Scientist: The target is the transcriptional regulatory protein AfsQ1 from Chloroflexota: MILAKRRIFVIEDDMPARAVMQAFLEQAGATVGFDRWGRDTTERLRTFAPVDVLLLDLMLPNGVTGFEIFAEIRAAPEFSNLPIIAVSAMDRDLALPLTRSQGFAGFIPKPIQMRSFARQVAKILSGGQVWGDYD

The starting minibinder is: SLNAYFAQLFKELRKLPSFIEYSEEQRHAYGKSFLARMMKENGDNSLDPEEIEEITPIIALIMKRYAQHLKEQ

Backbone model:
């Protein structure tokens, strides 16, 4: 299992998308926690901890952006080194410079690709680079 | 595409509330039948038997998580 014993938190408001991501990650061996609102995220991460990686949608409802949530999480010292991967339908040419410059660990475009999604997450966790490339 | 199949899955499950009480065996059987039907209806020969075997339990997991979501609302 390529994600065996990994603890992954997902911030995604769309229930179908969340269920699909959760199923692929769990099939790869991960324990998955989730939040759909992006509110009180730091407290929810503390409850789920330990956390190996956060998967974060850049485009959340009601004008909330993943960049705001990223900043909130980074303000908590215990999560200053938590890898945060953007998983989003945001235009790739817009998202890449923004996510790179802010210190995201990678970018995975939506819709996720069945065969590569878990491997892409595992690659980032091992120090590799995934920035919207084809696999 | 597989993403289109997942979208259709949710559409069908919204019209099949009995799925909420499916056992693990029933979810797996539904997933296998659903995937075969989608491939046939779309003339899709792109998935080999190994891929079908890998996708079927993923569909069953999606059904389980959706059922849990519906029970919690």
């Amino acid at each position: 299992m390529i994600l065996a014993k990994r603890r992954i938190f997902v911030i995604e408001d769309d229930m179908p998308a969340r269920a699909v991501m959760q199923a692929f990650l769990e099939q790869a061996g991960a324990t998955v926690g989730f939040d759909r609102w992006g509110r009180d995220t730091t407290e929810r991460l503390r409850t789920f901890a330990p956390v190996d990686v956060l998967l974060l949608d850049l485009m959340l409802p009601n004008g909330v952006t993943g960049f705001e949530i990223f900043a909130e999480i980074r303000a908590a010292p215990e999560f200053s080194n938590l890898p945060i991967i953007a998983v989003s339908a945001m235009d790739r040419d817009l998202a890449l410079p923004l996510t790179r410059s802010q210190g995201f660990a990678g970018f995975i475009p939506k819709p996720i690709q069945m065969r590569s999604f878990a491997r892409q997450v595992a690659k980032i966790l091992s120090g590799g680079q995934v920035w919207g490339d084809y696999d | 595409s597989l993403n289109a199949y997942f979208a259709q899955l949710f559409k069908e499950l919204r019209k099949l509330p009995s799925f909420i009480e499916y056992s693990e065996e029933q979810r797996h059987a539904y997933g296998k039948s659903f995937l075969a039907r989608m491939m046939k209806e779309n003339g899709d020969n792109s998935l080999d038997p190994e891929e079908i075997e890998e996708i079927t339990p993923i569909i069953a997991l999606i059904m389980k998580r959706y059922a849990q979501h519906l029970k919690e609302q």

All structures and binding changes here are computed, not measured.

Compare the binder's F6V variant with the starting design: which binds more tightly?

Colleague: F6V is predicted to, by far, and becomes the reference. In helix 1, F6 lies against target V20 and F24, while valine meets P16 and V20. The binder shifts: its L2 trades target M114 for V20 and F24, and its E51 loses a salt bridge to target R115. The gain may reflect this repositioning more than valine itself.

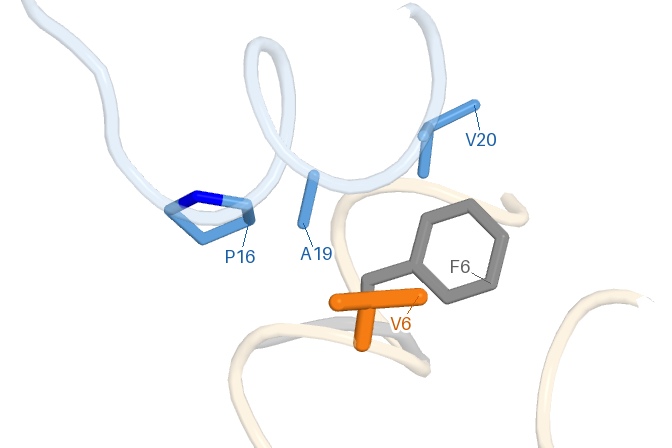
F6V beside target P16, A19 and V20, with the old binder laid onto the new pose (old side chain gray, new orange, target blue). In every panel, a dashed line is a polar contact in that particular model; the text follows the consensus of the predictions, so the two can differ.

Scientist: Does it bind better with N3L, L61R and Y66I?

Colleague: No, the prediction is far worse. The original residues touch target A17, A23 and M15, respectively. The variant cannot be placed reliably, so contacts cannot explain the loss.

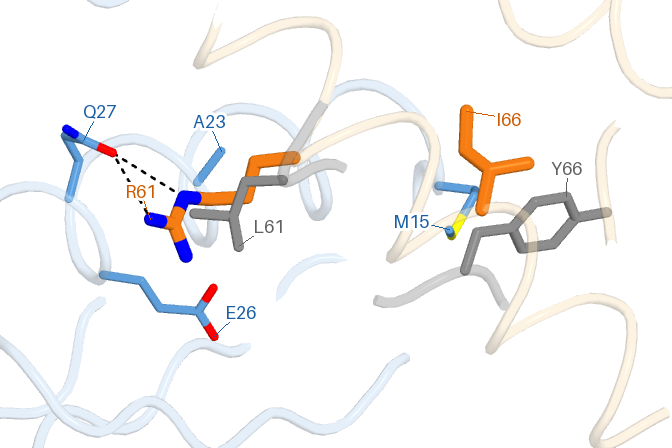
L61R and Y66I with target M15, A23, E26 and Q27.

Scientist: Can I order R65H without worrying about losing binding?

Colleague: Yes, binding is expected to improve, and the reference now carries it. In helix 4, arginine forms a salt bridge with target E26. Histidine hydrogen-bonds to E26 and also rests against A19 and Q22, so a compact polar ring may fit this helix better. The pose shifts, restoring binder E51's bridge to target R115.

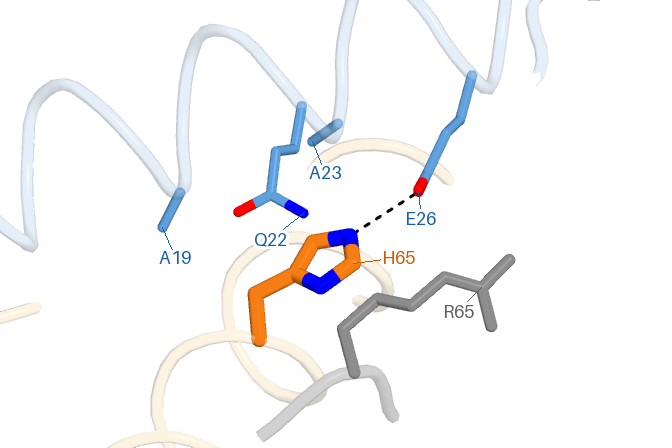
R65H with target A19, Q22, A23 and E26.

Scientist: Could S18G cost the binder some grip?

Colleague: No, the predicted grip is about the same, and the reference keeps serine. Neither residue makes lasting target contact from this spot in helix 2.

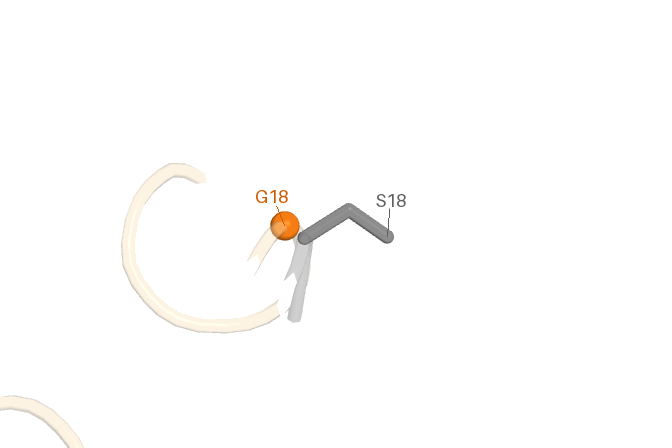
S18G, with no target residue close enough to draw.

Scientist: Which binds more tightly, the reference or a variant with N3L, H65F and Y66D?

Colleague: The reference, by a wide computed margin. Binder N3 touches target M114 and hydrogen-bonds to the I112 backbone; leucine, in a shifted pose, meets P16, A17 and V20. Binder F65 lies against target Q22, A23 and E26 but cannot hydrogen-bond, and D66 loses tyrosine's contact with target M15. Any of these could contribute.

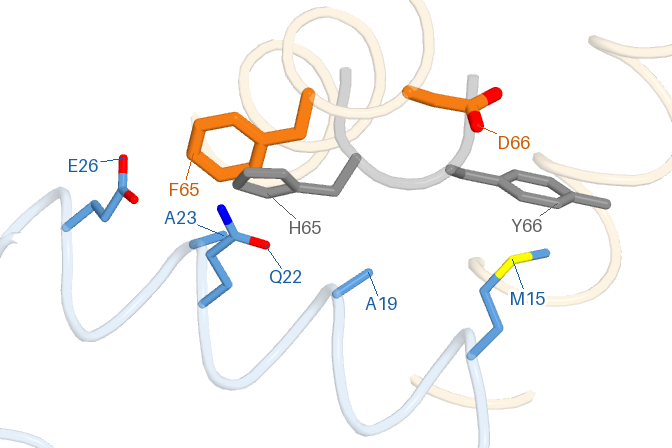
H65F and Y66D with target M15, A19, Q22, A23 and E26.

Scientist: Does the binder do better with L2Y?

Colleague: No, predicted binding is worse. Leucine touches target M114 and R115; tyrosine touches F24 and M114 and hydrogen-bonds to the I112 backbone. Binder V6 loses target M114 while I55 and I58 gain it, so the contacts give no clear reason.

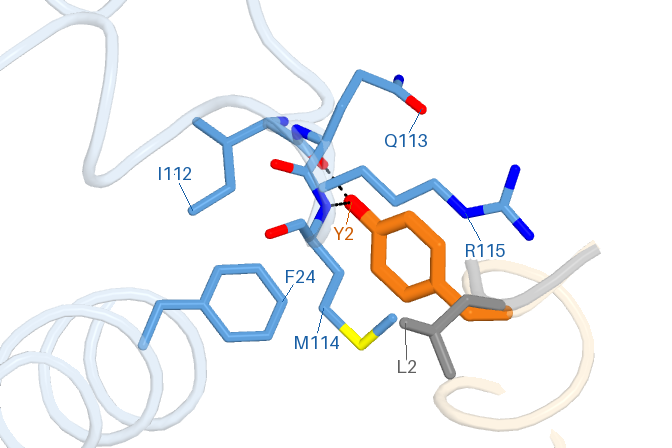
L2Y with target F24, I112, Q113, M114 and R115.

Scientist: Can I order N3K without risking binding?

Colleague: No, binding is expected to drop. Asparagine's bond to the target's I112 backbone and its M114 contact disappear, and lysine only grazes target P111. A long, charged side chain seems poorly suited to this largely nonpolar stretch of loop.

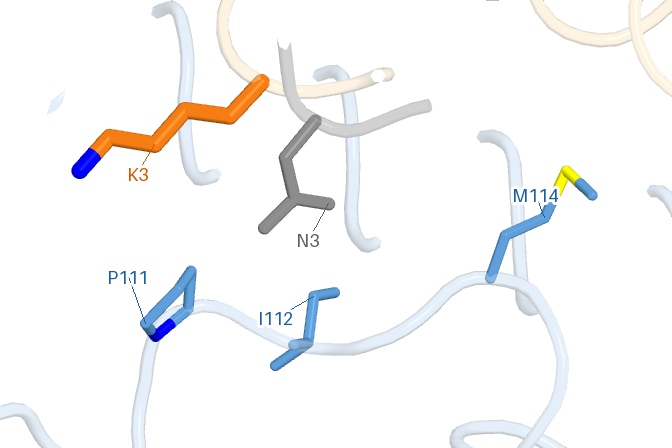
N3K with target P111, I112 and M114.

Scientist: Could L47D, P57S and I62W together loosen the grip?

Colleague: Yes, the modelled grip loosens greatly. Binder loop residue 47 loses its faint contact with target R115, and serine only brushes target Q27, where proline sits snugly. Tryptophan keeps isoleucine's contacts with target A19 and V20, adding M15, P16 and a hydrogen bond to the P16 backbone. It may be too bulky, but this step doesn't isolate it.

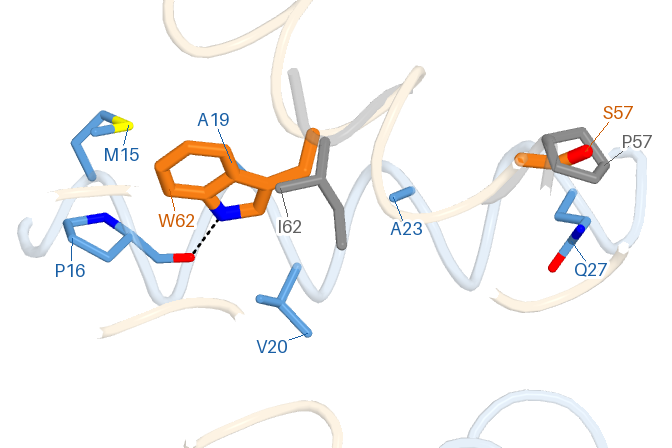
I62W and P57S with target M15, P16, A19, V20, A23 and Q27.

Scientist: Compare I58S with the reference: which holds more tightly?

Colleague: Neither; the predictions look equivalent, so I58 stays. Isoleucine touches target F24 and Q27, and serine keeps only F24. Apparently this helix 4 position tolerates a smaller side chain.

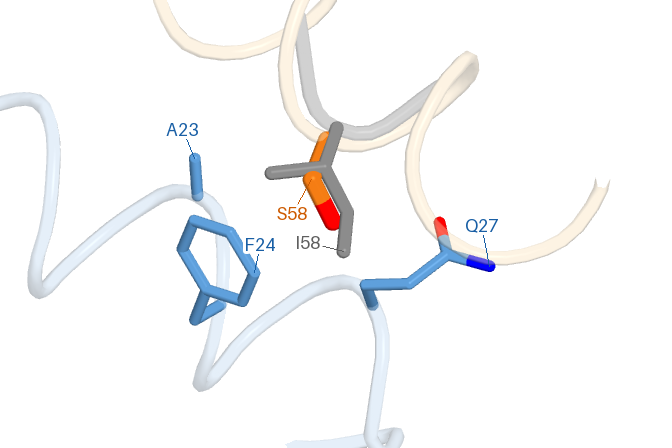
I58S with target A23, F24 and Q27.

Scientist: Is binding better with N3Y, V6F and P57N?

Colleague: Yes, it is predicted to be better, and all three enter the reference. Binder Y3 keeps the hydrogen bond to the target's I112 backbone and trades M114 for V20 and P111. Binder position 6 moves from target M114 to V20 and F24, while N57 retains little of proline's contact with target Q27. The two rings may cover this hydrophobic patch well together. Phenylalanine's return after the first step suggests that the choice at 6 depends on its surroundings.

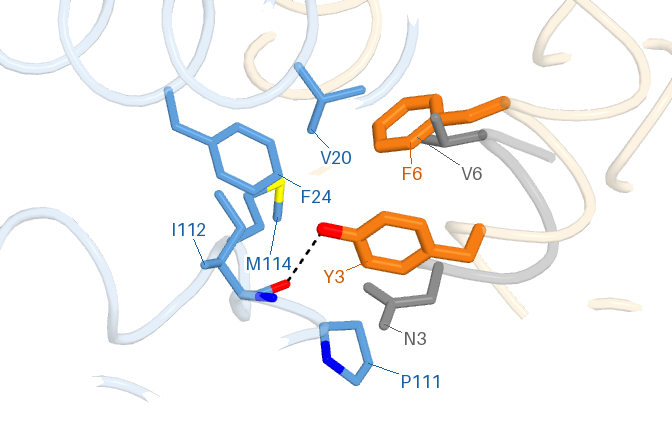
N3Y and V6F with target V20, F24, P111, I112 and M114.

Scientist: Can I order N57P without losing binding?

Colleague: Yes, binding is expected to hold steady, though the reference keeps N57. Proline restores fuller contact with target Q27 to no evident benefit. That suggests the previous gain comes from position 3, position 6 or both.

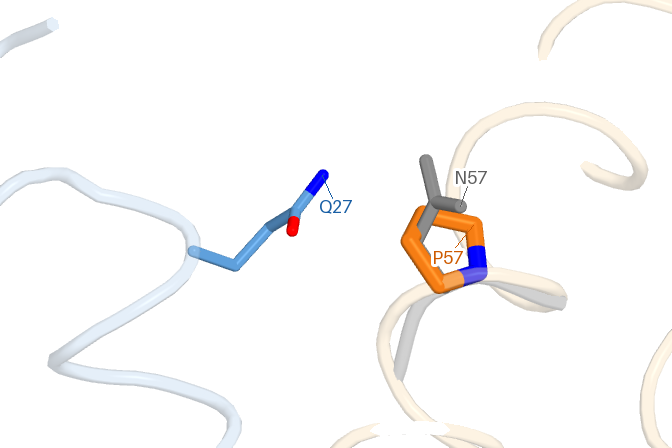
N57P with target Q27.

Scientist: Could H65R cost some grip?

Colleague: Yes, a great deal in the prediction. Arginine still touches target A19 and Q22, and replaces the E26 hydrogen bond with a salt bridge. Elsewhere, binder Y3 loses target V20 and its bond to I112. The longer side chain may unsettle the wider fit; histidine beats it in both backgrounds.

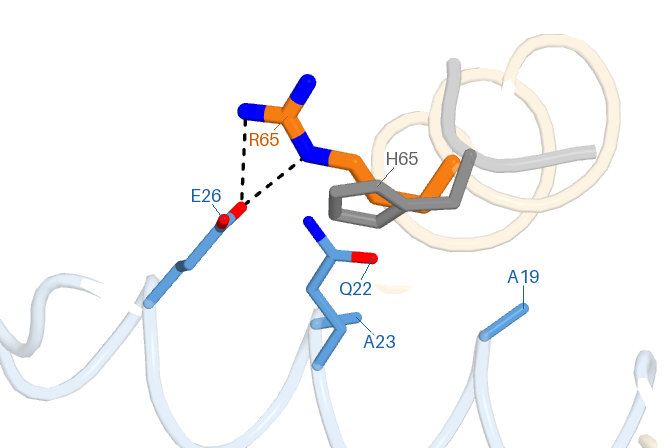
H65R with target A19, Q22, A23 and E26.

Scientist: Which binds more tightly, a variant with Y3I, E54I and H69L, or the reference?

Colleague: The reference is predicted to, by far. Binder I3 keeps target P111 but loses V20 and the I112 bond. Position 54 only skims target Q27 and M114 either way, and L69 adds target R18 and F34 to histidine's M15. Losing tyrosine is a plausible cause, though it isn't isolated.

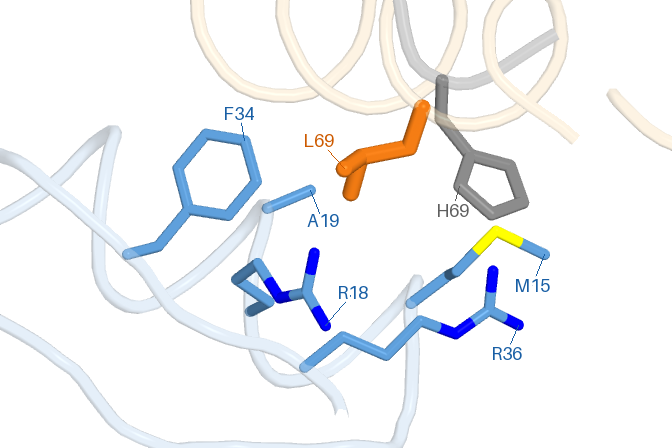
H69L with target M15, R18, A19, F34 and R36.

Scientist: Does it bind better with Y3N, I58M and H65L?

Colleague: No, computed binding is far worse. Asparagine keeps target P111 and the I112 bond but loses V20. Methionine keeps target F24 and Q27 but loses A23. Leucine keeps target A19 and Q22 but cannot hydrogen-bond to E26. Each mutation gives something up, and their effects can't be separated.

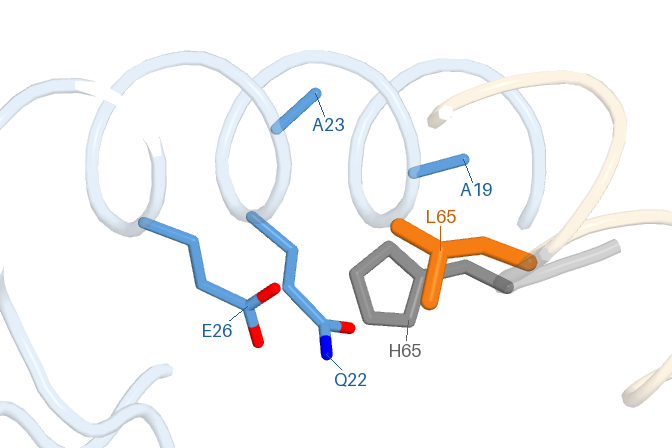
H65L with target A19, Q22, A23 and E26.

Scientist: Can I order F6Y without worrying about binding?

Colleague: No, binding is expected to fall sharply. Both rings touch target V20 and F24, but binder Y3 loses V20, and binder E51 no longer rests against target R115. The added hydroxyl may be costly to bury in this nonpolar patch.

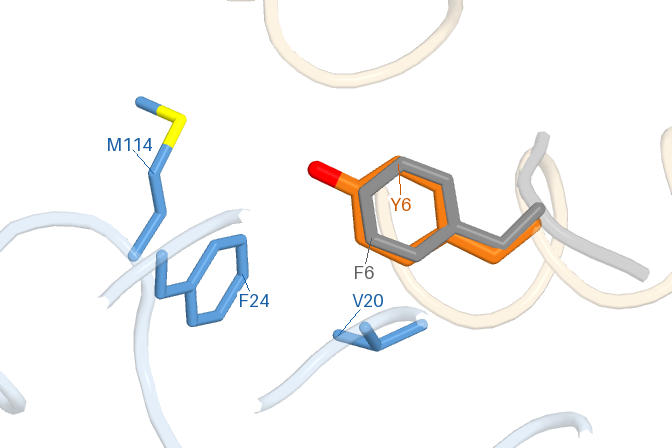
F6Y with target V20, F24 and M114.

Scientist: Could F10I weaken the hold?

Colleague: No, the modelled hold is about the same, and F10 stays. Phenylalanine covers target M15 and P16, isoleucine only P16. Binder Y3 and F6 lose target V20, and Y3 loses its backbone bond, but F6 and I58 gain target M114, perhaps compensating. So losing those Y3 contacts isn't always costly, which tempers the earlier explanations.

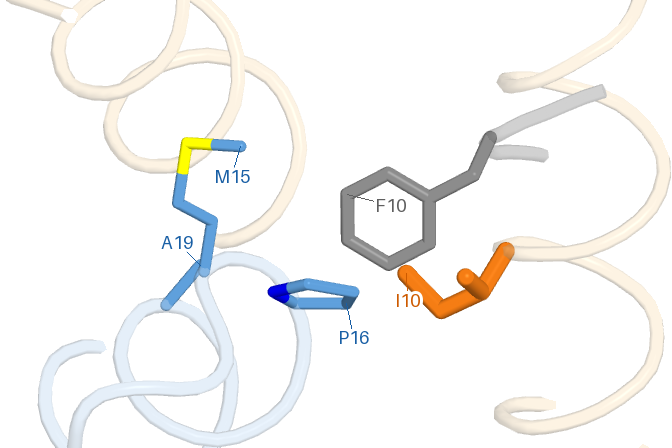
F10I with target M15, P16 and A19.

Scientist: Compare F10Y with the reference: which binds more tightly?

Colleague: The reference does, in the prediction. Tyrosine keeps phenylalanine's contacts with target M15 and P16 and adds a hydrogen bond to the P16 backbone. That bond may not repay the cost of stripping water from the hydroxyl.

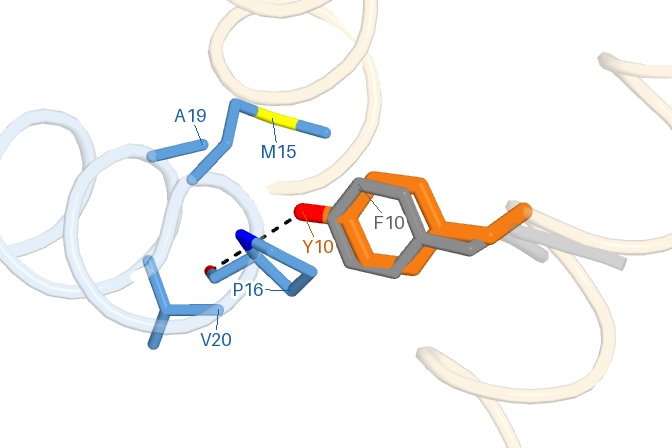
F10Y with target M15, P16, A19 and V20.

Scientist: Does the binder bind better with I58F?

Colleague: No, it is predicted to be far worse. The ring keeps isoleucine's contacts with target A23, F24 and Q27 and adds M114, but binder Y3 loses target V20 and binder F10 loses target M15. Since serine is tolerated here, excess bulk may be pushing other contacts out of place.

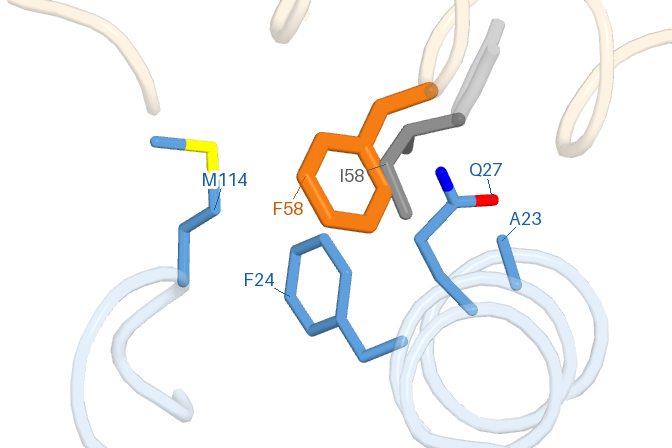
I58F with target A23, F24, Q27 and M114.

Scientist: Which design comes out best overall?

Colleague: The one from the tenth step, with a confidently modelled interface and far better predicted binding than the start. With position 6 back to phenylalanine, its net mutations are N3Y, P57N and R65H: SLYAYFAQLFKELRKLPSFIEYSEEQRHAYGKSFLARMMKENGDNSLDPEEIEEITNIIALIMKHYAQHLKEQ

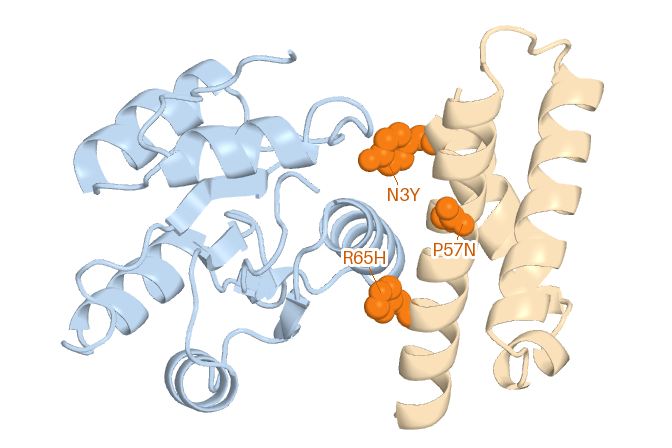
The final complex, with the target pale blue, the binder pale orange and side chains that differ from the start as orange spheres.

Scientist: What does this target want from a binder?

Colleague: The predictions favor a mostly hydrophobic face on helices 1 and 4, with a few well-placed polar groups. On helix 1, that means tyrosine at 3, reaching target V20, P111 and the I112 backbone, paired with phenylalanine at 6 against target V20 and F24. Leucine suits position 2, and phenylalanine or isoleucine suits 10.

On helix 4, they favor histidine at 65 beside target E26, and a modest side chain at 58. Binder L61 and I62 cover target A19, V20 and A23, binder Y66 and H69 meet target M15, and binder E51 pairs with target R115, though none of these five is varied alone. Positions 18 and 57 tolerate the single swaps tried.

The predictions disfavor tyrosine at 2, 6 or 10, lysine at 3, phenylalanine at 58 and arginine at 65, even where the change adds a contact, hydrogen bond or salt bridge.